# Substitution by substitution: a nanobody against a RinA-family regulator

The target is a RinA-family phage transcriptional regulator from Bacillota.

Target sequence: MVVLERRIYKKIEYYLYHYHQIRREVEQEKQDIIEAGGRDIVEWGGGVSYHSDPTASKAVKLARPDLIEKEKWLKVIEDTIQHFQGTEKGRLLQKKYFDQLGERHICQELHIERATYYNWRNEIVLYTALLAVQEGLIKV

Starting nanobody, numbered sequentially rather than by an antibody scheme: EVQLVESGGGQVETGGSLRLSCQASGSPFSDYIHAWFRQRPGKEREFVATIGYLTGSTTYGSSVKGRFTISRDNAKSTVYLQMNSLKPEDTAVYYCYAQLTSGESWGQGTQVTVSS

Backbone model:
């Protein structure tokens, strides 16, 4: 049963498929912000109290709407993983989106029918979508 | 297994109000997300409202925001949808949804009809 617009469905699956990549990108961007703040201090004579507060500047840069949005997506997906942890649905989530295996292989490995595969996939996507809606990531 | 039973549907005039209830029964019952969906005649099922189990945070579909309110009474294991300023386009079967650790559950649906 389809209970989401196809556009929303595809957006949720995009973030599930790219979770690890997005996580790495967010971690790198945050590290670059932290290192740039430290480098700025050293390059300008080393005074933390000079003119700007490096802690406050770091906080402003880390509060960027685009970075916060990505972090909310990561949180949504992490909460989804935890919700299904220890279940066969959780194994499907891992195999489909993180290992990127095809439907046929997953059905064989999990010993499930094609109908069960799509029912579980749809449940995972809907749960993730509701979390995303609650975080303001999806306009409905 | 958890069963969701909707009630409070019926016929109402444009501008009127209805309060839908969704009572969860069965055990054990633990943390889950609640939502309302609706299916208008000839349309696919669409999102109406959701309430988060941890924070109680609420979110609404754009077509109902400002007119509908979702709420929860944990003591009664009941989720409500207060529908105000109803319009003919709100005519639909309304479905209660819950996602539990044991799986998802859907209510049977309750008909809401808004007459001109």
């Amino acid at each position: 049963m389809v209970v989401l617009e196809r556009r929303i469905y595809k957006k949720i699956e995009y973030y599930l498929y790219h979770y690890h990549q997005i996580r790495r990108e967010v971690e790198q961007e945050k590290q670059d912000i932290i290192e740039a703040g430290g480098r700025d201090i050293v390059e300008w004579g080393g005074g933390v109290s000079y003119h700007s507060d490096p802690t406050a500047s770091k906080a402003v840069k880390l509060a960027r709407p685009d970075l916060i949005e990505k972090e909310k997506w990561l949180k949504v997906i992490e909460d989804t993983i935890q919700h299904f942890q220890g279940t066969e649905k959780g194994r499907l989530l891992q195999k489909k989106y993180f290992d990127q295996l095809g439907e046929r292989h997953i059905c064989q490995e999990l010993h499930i029918e094609r109908a069960t595969y799509y029912n579980w996939r749809n449940e995972i996507v809907l749960y993730t979508a509701l979390l995303a809606v609650q975080e303001g990531l999806i306009k409905v | 297994e958890v069963q969701l039973v909707e009630s409070g549907g019926g016929q109402v005039e444009t501008g009127g109000s209805l309060r839908l209830s969704c009572q969860a029964s069965g055990s054990p019952f633990s943390d889950y997300i609640h939502a309302w969906f609706r299916q208008r005649p000839g349309k696919e099922r669409e999102f109406v409202a959701t309430i988060g189990y941890l924070t109680g945070s609420t979110t609404y579909g754009s077509s109902v925001k400002g007119r509908f309110t979702i709420s929860r009474d944990n003591a009664k294991s009941t989720v409500y949808l207060q529908m105000n300023s109803l319009k003919p386009e709100d005519t639909a079967v309304y479905y209660c949804y819950a996602q539990l650790t044991s799986g998802e559950s859907w209510g049977q649906g309750t008909q809401v009809t808004v007459s001109s």

Nothing here is measured in a lab: every structure and outcome is a computed prediction.

## Design 1: T50→V

The binder's T50, in CDR2, rests against target Q134 and hydrogen bonds to it. What is the predicted binding consequence of T50→V?

Result: Decline, and a large one.

The variant cannot be placed reliably on the target. Valine has threonine's shape but no hydroxyl, so this starting interface may depend on the hydrogen bond. The starting design remains the running best.

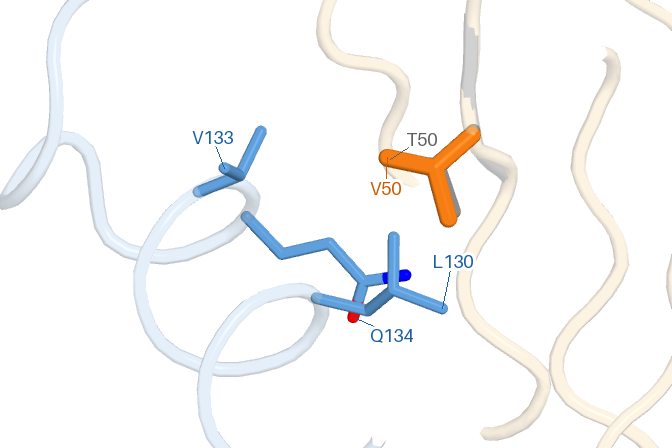
T50→V overlaid on the earlier pose, with the old side chain gray, the new one orange and target L130, V133 and Q134 blue. The close-ups each come from a single predicted structure, whose polar contacts are dashed; the text follows the consensus of the predictions, so the two can differ.

## Design 2: Y97→F/S102→G

In the binder's CDR3, Y97 lies against target L126 and L130, while S102 grazes target K89. Is Y97→F/S102→G predicted to make the binder less effective?

Result: Yes, far less effective.

No convincing complex emerges. Losing the tyrosine hydroxyl or loosening the loop with glycine could each be responsible.

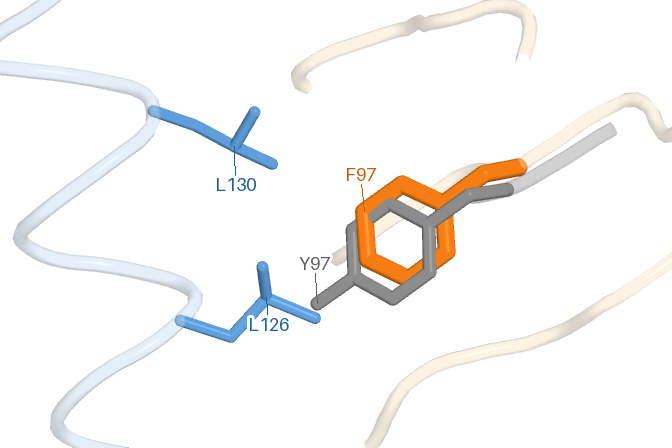
Y97→F beside target L126 and L130.

## Design 3: G52→N/S102→W

The binder's G52, in CDR2, only brushes target Q134, as S102 does target K89. Is G52→N/S102→W predicted to bind better, worse or the same as the running best?

Result: Much worse.

The binding geometry becomes uncertain. Both substitutions enlarge small residues close to the target, so crowding at either site is plausible.

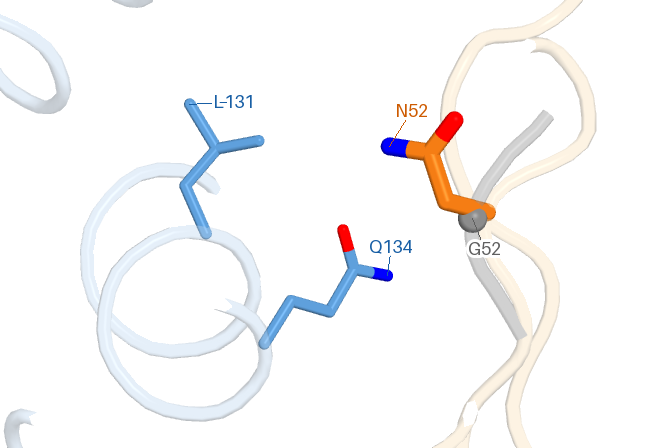
G52→N overlaid on the earlier pose, near target L131 and Q134.

## Design 4: E104→N

The binder's E104, in CDR3, touches target E123 and forms a backbone hydrogen bond with it, bringing like charges close. Does E104→N improve predicted affinity?

Result: No, predicted affinity drops.

Removing the charge might be expected to ease repulsion, yet the variant has no dependable placement. The contacts do not explain why.

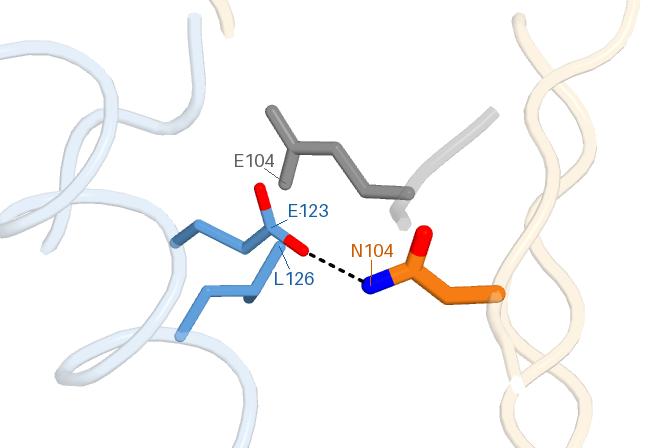
E104→N with target E123 and L126.

## Design 5: L100→P/G103→P

In the binder's CDR3, L100 lightly touches target H83, and G103 skims target K89 and E123. What does L100→P/G103→P mean for modelled binding?

Result: A steep decline.

No clear binding mode remains. Proline restricts the backbone and removes its amide hydrogen, so either substitution may distort the loop.

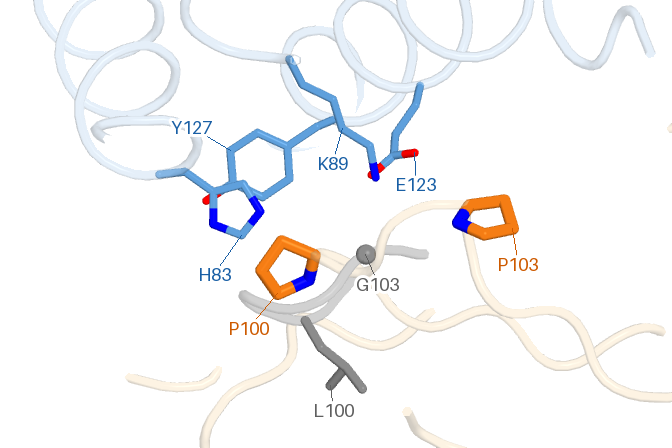
L100→P/G103→P overlaid on the earlier pose, with target H83, K89, E123 and Y127.

## Design 6: I33→Y/Y97→I

The binder's I33, in CDR1, nestles against target Y127, L130 and L131, while Y97 covers L126 and L130 of the same target helix. Does I33→Y/Y97→I weaken predicted binding?

Result: Yes, greatly.

The complex can no longer be modelled with confidence. One side chain grows while the other shrinks and branches, which probably spoils the fit to this hydrophobic patch.

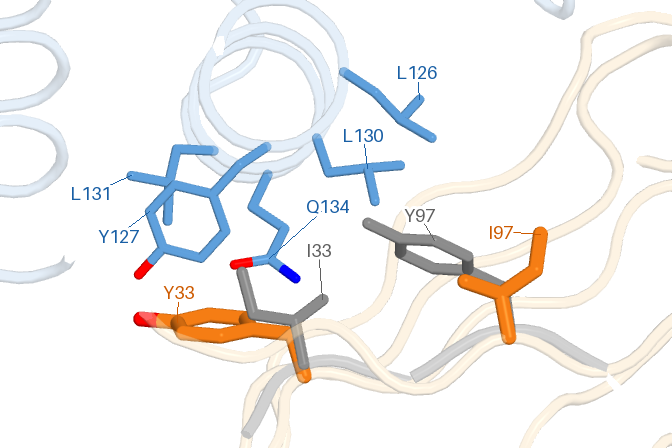
I33→Y/Y97→I overlaid on the earlier pose, with target L126, Y127, L130 and L131.

## Design 7: Y53→R/Q99→P

The binder's Y53, in CDR2, has no consistent target contact. Its Q99, in CDR3, hydrogen bonds to target H83 and E123 and lies against them and Y127. Should Y53→R/Q99→P be expected to bind better, worse or the same?

Result: Better, making it the running best.

R53 forms a salt bridge with target D79 and a hydrogen bond to Y127. P99 stays against target H83 and Y127, with a backbone hydrogen bond to H83, but leaves E123. Arginine's reach and proline's rigidity could both help, though neither is tested alone.

Elsewhere, binder S57 gains a backbone hydrogen bond to target Q134, while binder T50 loses its hydrogen bond to that residue. Binder I33 and F47 lose touch with target L131 and V133, respectively.

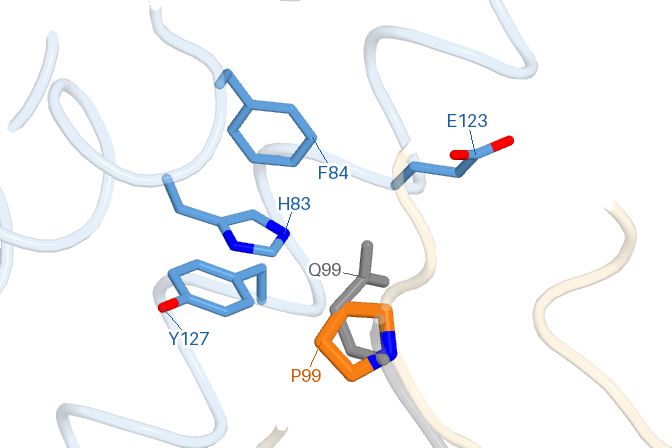
Q99→P among target H83, F84, E123 and Y127.

## Design 8: T101→Y/S105→K

In the running best's CDR3, T101 rests on target T87 and S105 just reaches target E123. Does T101→Y/S105→K raise computed affinity?

Result: No, computed affinity falls.

K105 forms a salt bridge with target E123 but also approaches the target's positive K89. Y101 only grazes target H83 and T87, and binder F37 shifts from target L126 to L130. Repulsion or a poorly seated ring may outweigh the salt bridge.

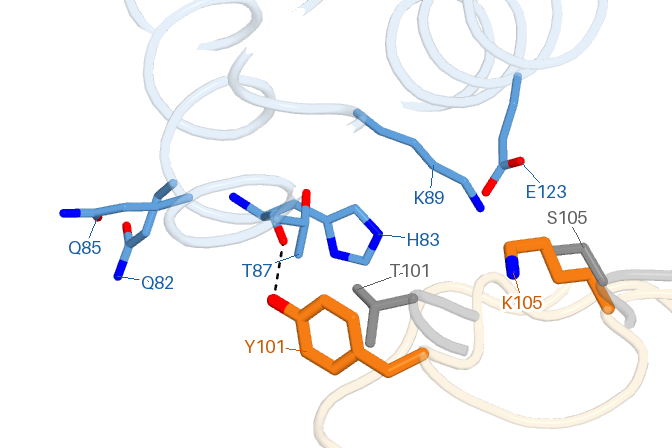
T101→Y/S105→K with target H83, T87, K89 and E123.

## Design 9: T101→L

Here the binder's T101, in contact with target T87, changes alone. What is the predicted effect of T101→L on binding?

Result: Improvement.

L101 settles against target H83 and is carried forward. A longer, nonpolar side chain probably covers the histidine ring better than threonine can.

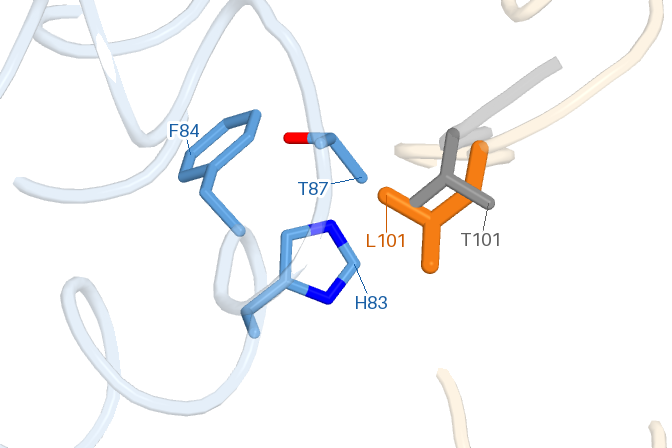
T101→L near target H83, F84 and T87.

## Design 10: L101→A

The binder's new L101 leans on target H83. Does trimming it with L101→A make predicted binding less effective?

Result: Yes, less effective.

A101 touches target H83 and F84 and gains a backbone hydrogen bond to K89, but binder P99 loses its packing against H83. The added contacts apparently cannot replace leucine's nonpolar bulk.

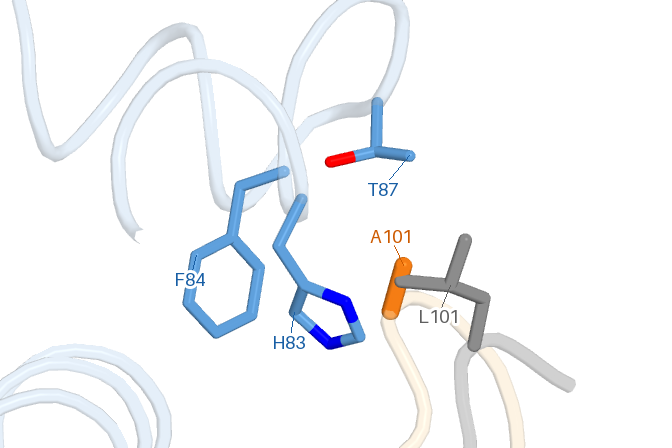
L101→A near target H83, F84 and T87.

## Design 11: L101→Q

Glutamine puts a polar side chain of similar size where binder L101 meets target H83. Is modelled binding with L101→Q better, worse or the same?

Result: Worse.

Q101 hydrogen bonds to the backbone of target H83 in place of the packing contact. That bond may not repay the cost of taking an amide out of water, and leucine stays.

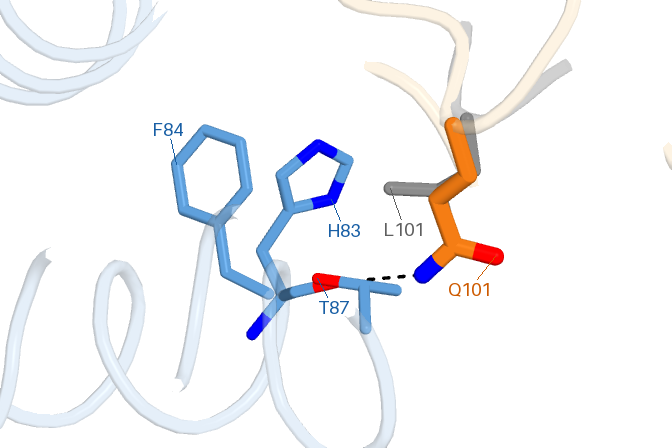
L101→Q near target H83, F84 and T87.

## Design 12: T50→D

The binder's T50 still touches target Q134, now without a hydrogen bond. Does T50→D improve expected affinity?

Result: No, expected affinity drops sharply.

The variant finds no reliable position on the target. A likely cause is the cost of burying a negative charge near the target's hydrophobic L130 and V133.

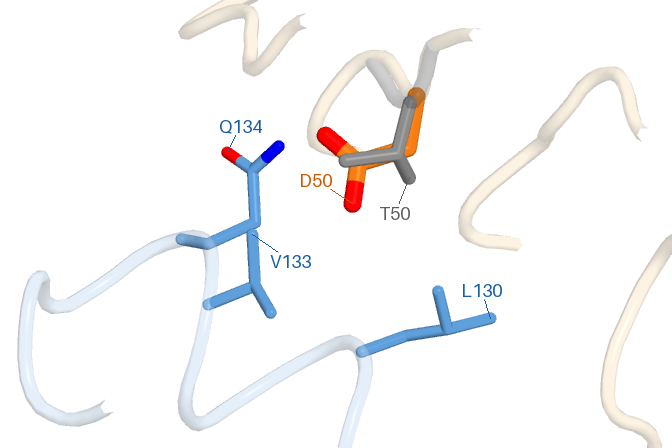
T50→D overlaid on the earlier pose, with target L130, V133 and Q134.

## Design 13: E104→S

In the running best, E104 no longer makes a lasting contact with the target. What verdict describes the computed binding consequence of E104→S?

Result: Improvement.

S104 is carried forward, but it makes no lasting contact either, so the contacts do not explain the gain. Charge removal is not a sufficient explanation, since E104→N fares worse in the starting design.

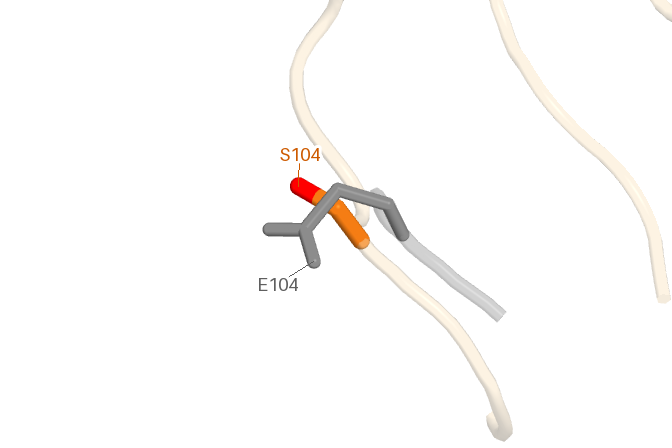
E104→S, with no target residue close enough to draw.

## Design 14: S57→D/L101→A

The binder's S57, in CDR2, has a backbone hydrogen bond to target Q134, and L101 sits against target H83. Is S57→D/L101→A predicted to make the binder less effective?

Result: Yes, much less effective.

D57 keeps the backbone bond, while A101 has no persistent target contact. Losing leucine probably contributes, as in design 10, and the new negative charge may add to the cost.

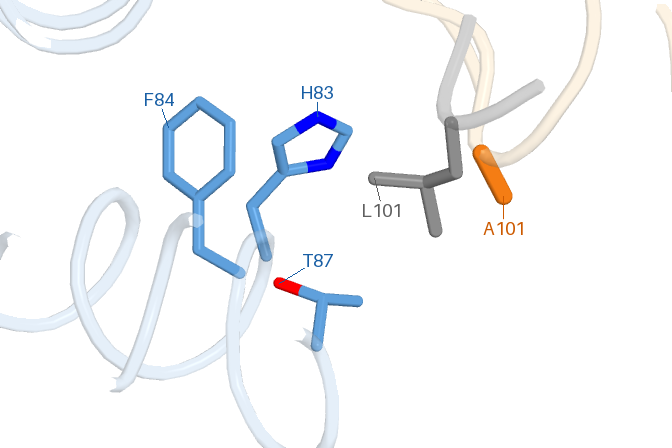
L101→A with target H83, F84 and T87.

## Design 15: T50→V/S57→N

Both binder residues meet target Q134, T50 through packing and S57 through a backbone hydrogen bond. Is T50→V/S57→N predicted to bind better, worse or the same as the running best?

Result: Better, and both substitutions are kept.

V50 and N57 preserve those contacts. Binder G52 gains a backbone hydrogen bond to target Q134 and I33 regains target L131, although A35 leaves target L130.

Why does this differ from design 1? Binder T50 has since lost its hydrogen bond, so its hydroxyl may now be dispensable. N57 could also be responsible, and the pair cannot be separated.

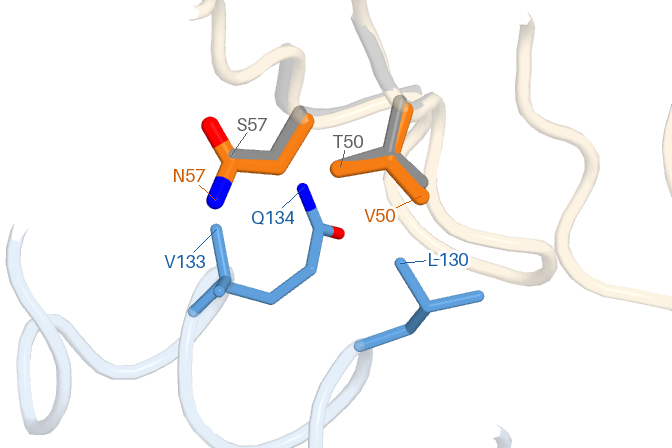
T50→V/S57→N with target L130, V133 and Q134.

## Design 16: D31→S

The binder's D31, in CDR1, has no stable partner on the target. Does D31→S improve predicted affinity?

Result: No, predicted affinity is about steady.

S31 has no stable partner either, which probably explains the tolerance. Binder V50 picks up a contact with target L130 to no clear benefit, and the running best keeps D31.

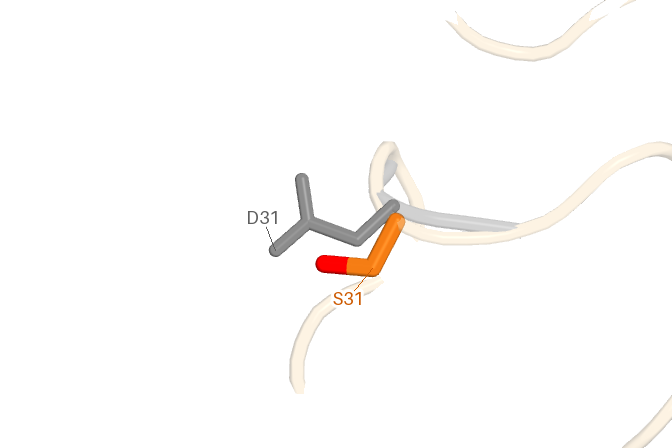
D31→S, with no target residue near enough to show.

## Design 17: T59→I/Y97→E

The binder's T59, in CDR2, touches target V133 and hydrogen bonds to Q134, while Y97 still covers target L126 and L130. What is the modelled binding consequence of T59→I/Y97→E?

Result: A large decline.

No trustworthy arrangement of the complex remains. Isoleucine lacks threonine's hydroxyl, and glutamate brings a charge to a leucine patch, so either could be at fault.

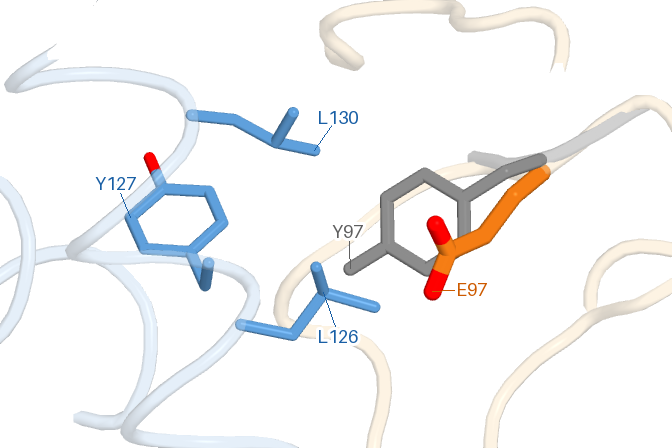
Y97→E overlaid on the earlier pose, with target L126, Y127 and L130.

## The overall best: T50→V/Y53→R/S57→N/Q99→P/T101→L/E104→S

Design 15 is the overall best. It is predicted to bind far better than the starting nanobody, and its interface is modelled with confidence.

Final sequence: EVQLVESGGGQVETGGSLRLSCQASGSPFSDYIHAWFRQRPGKEREFVAVIGRLTGNTTYGSSVKGRFTISRDNAKSTVYLQMNSLKPEDTAVYYCYAPLLSGSSWGQGTQVTVSS

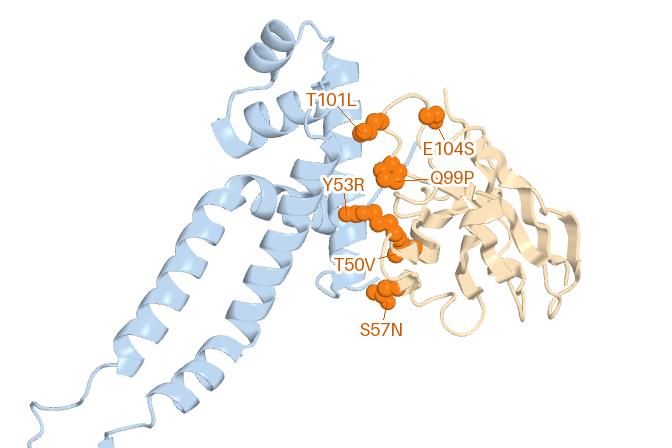
The final complex, with the target pale blue, the binder pale orange and side chains that differ from the start as orange spheres.

## What this target wants from a binder

The predictions favor nonpolar and aromatic cover for the target helix bearing L126, Y127, L130 and L131. Binder I33 and Y97 supply it, together with framework residues F37, F47 and W106.

Polar contacts surround that patch. Target Q134 takes backbone hydrogen bonds from binder G52 and N57 and a hydrogen bond from T59, while binder S62 pairs with the backbone of target V140. Binder position 50 does best small and uncharged: threonine while it makes a hydrogen bond, or valine alongside N57 in the later interface.

Around target D79 and H83, the favored binder has arginine at 53 for a salt bridge and proline at 99 against H83 and Y127, a combination tested only as a pair. At binder position 101, leucine outperforms threonine, alanine and glutamine, and finishes against target H83, F84 and T87. Serine is favored at binder position 104, though no contact explains it.

The predictions argue against aspartate at binder position 50 and small or polar side chains at 101. With less certainty, because these substitutions come in pairs, they also disfavor replacing the binder's I33, T59 or Y97, enlarging 52 or 102, and placing aspartate at 57, proline at 100 or 103, or lysine at 105.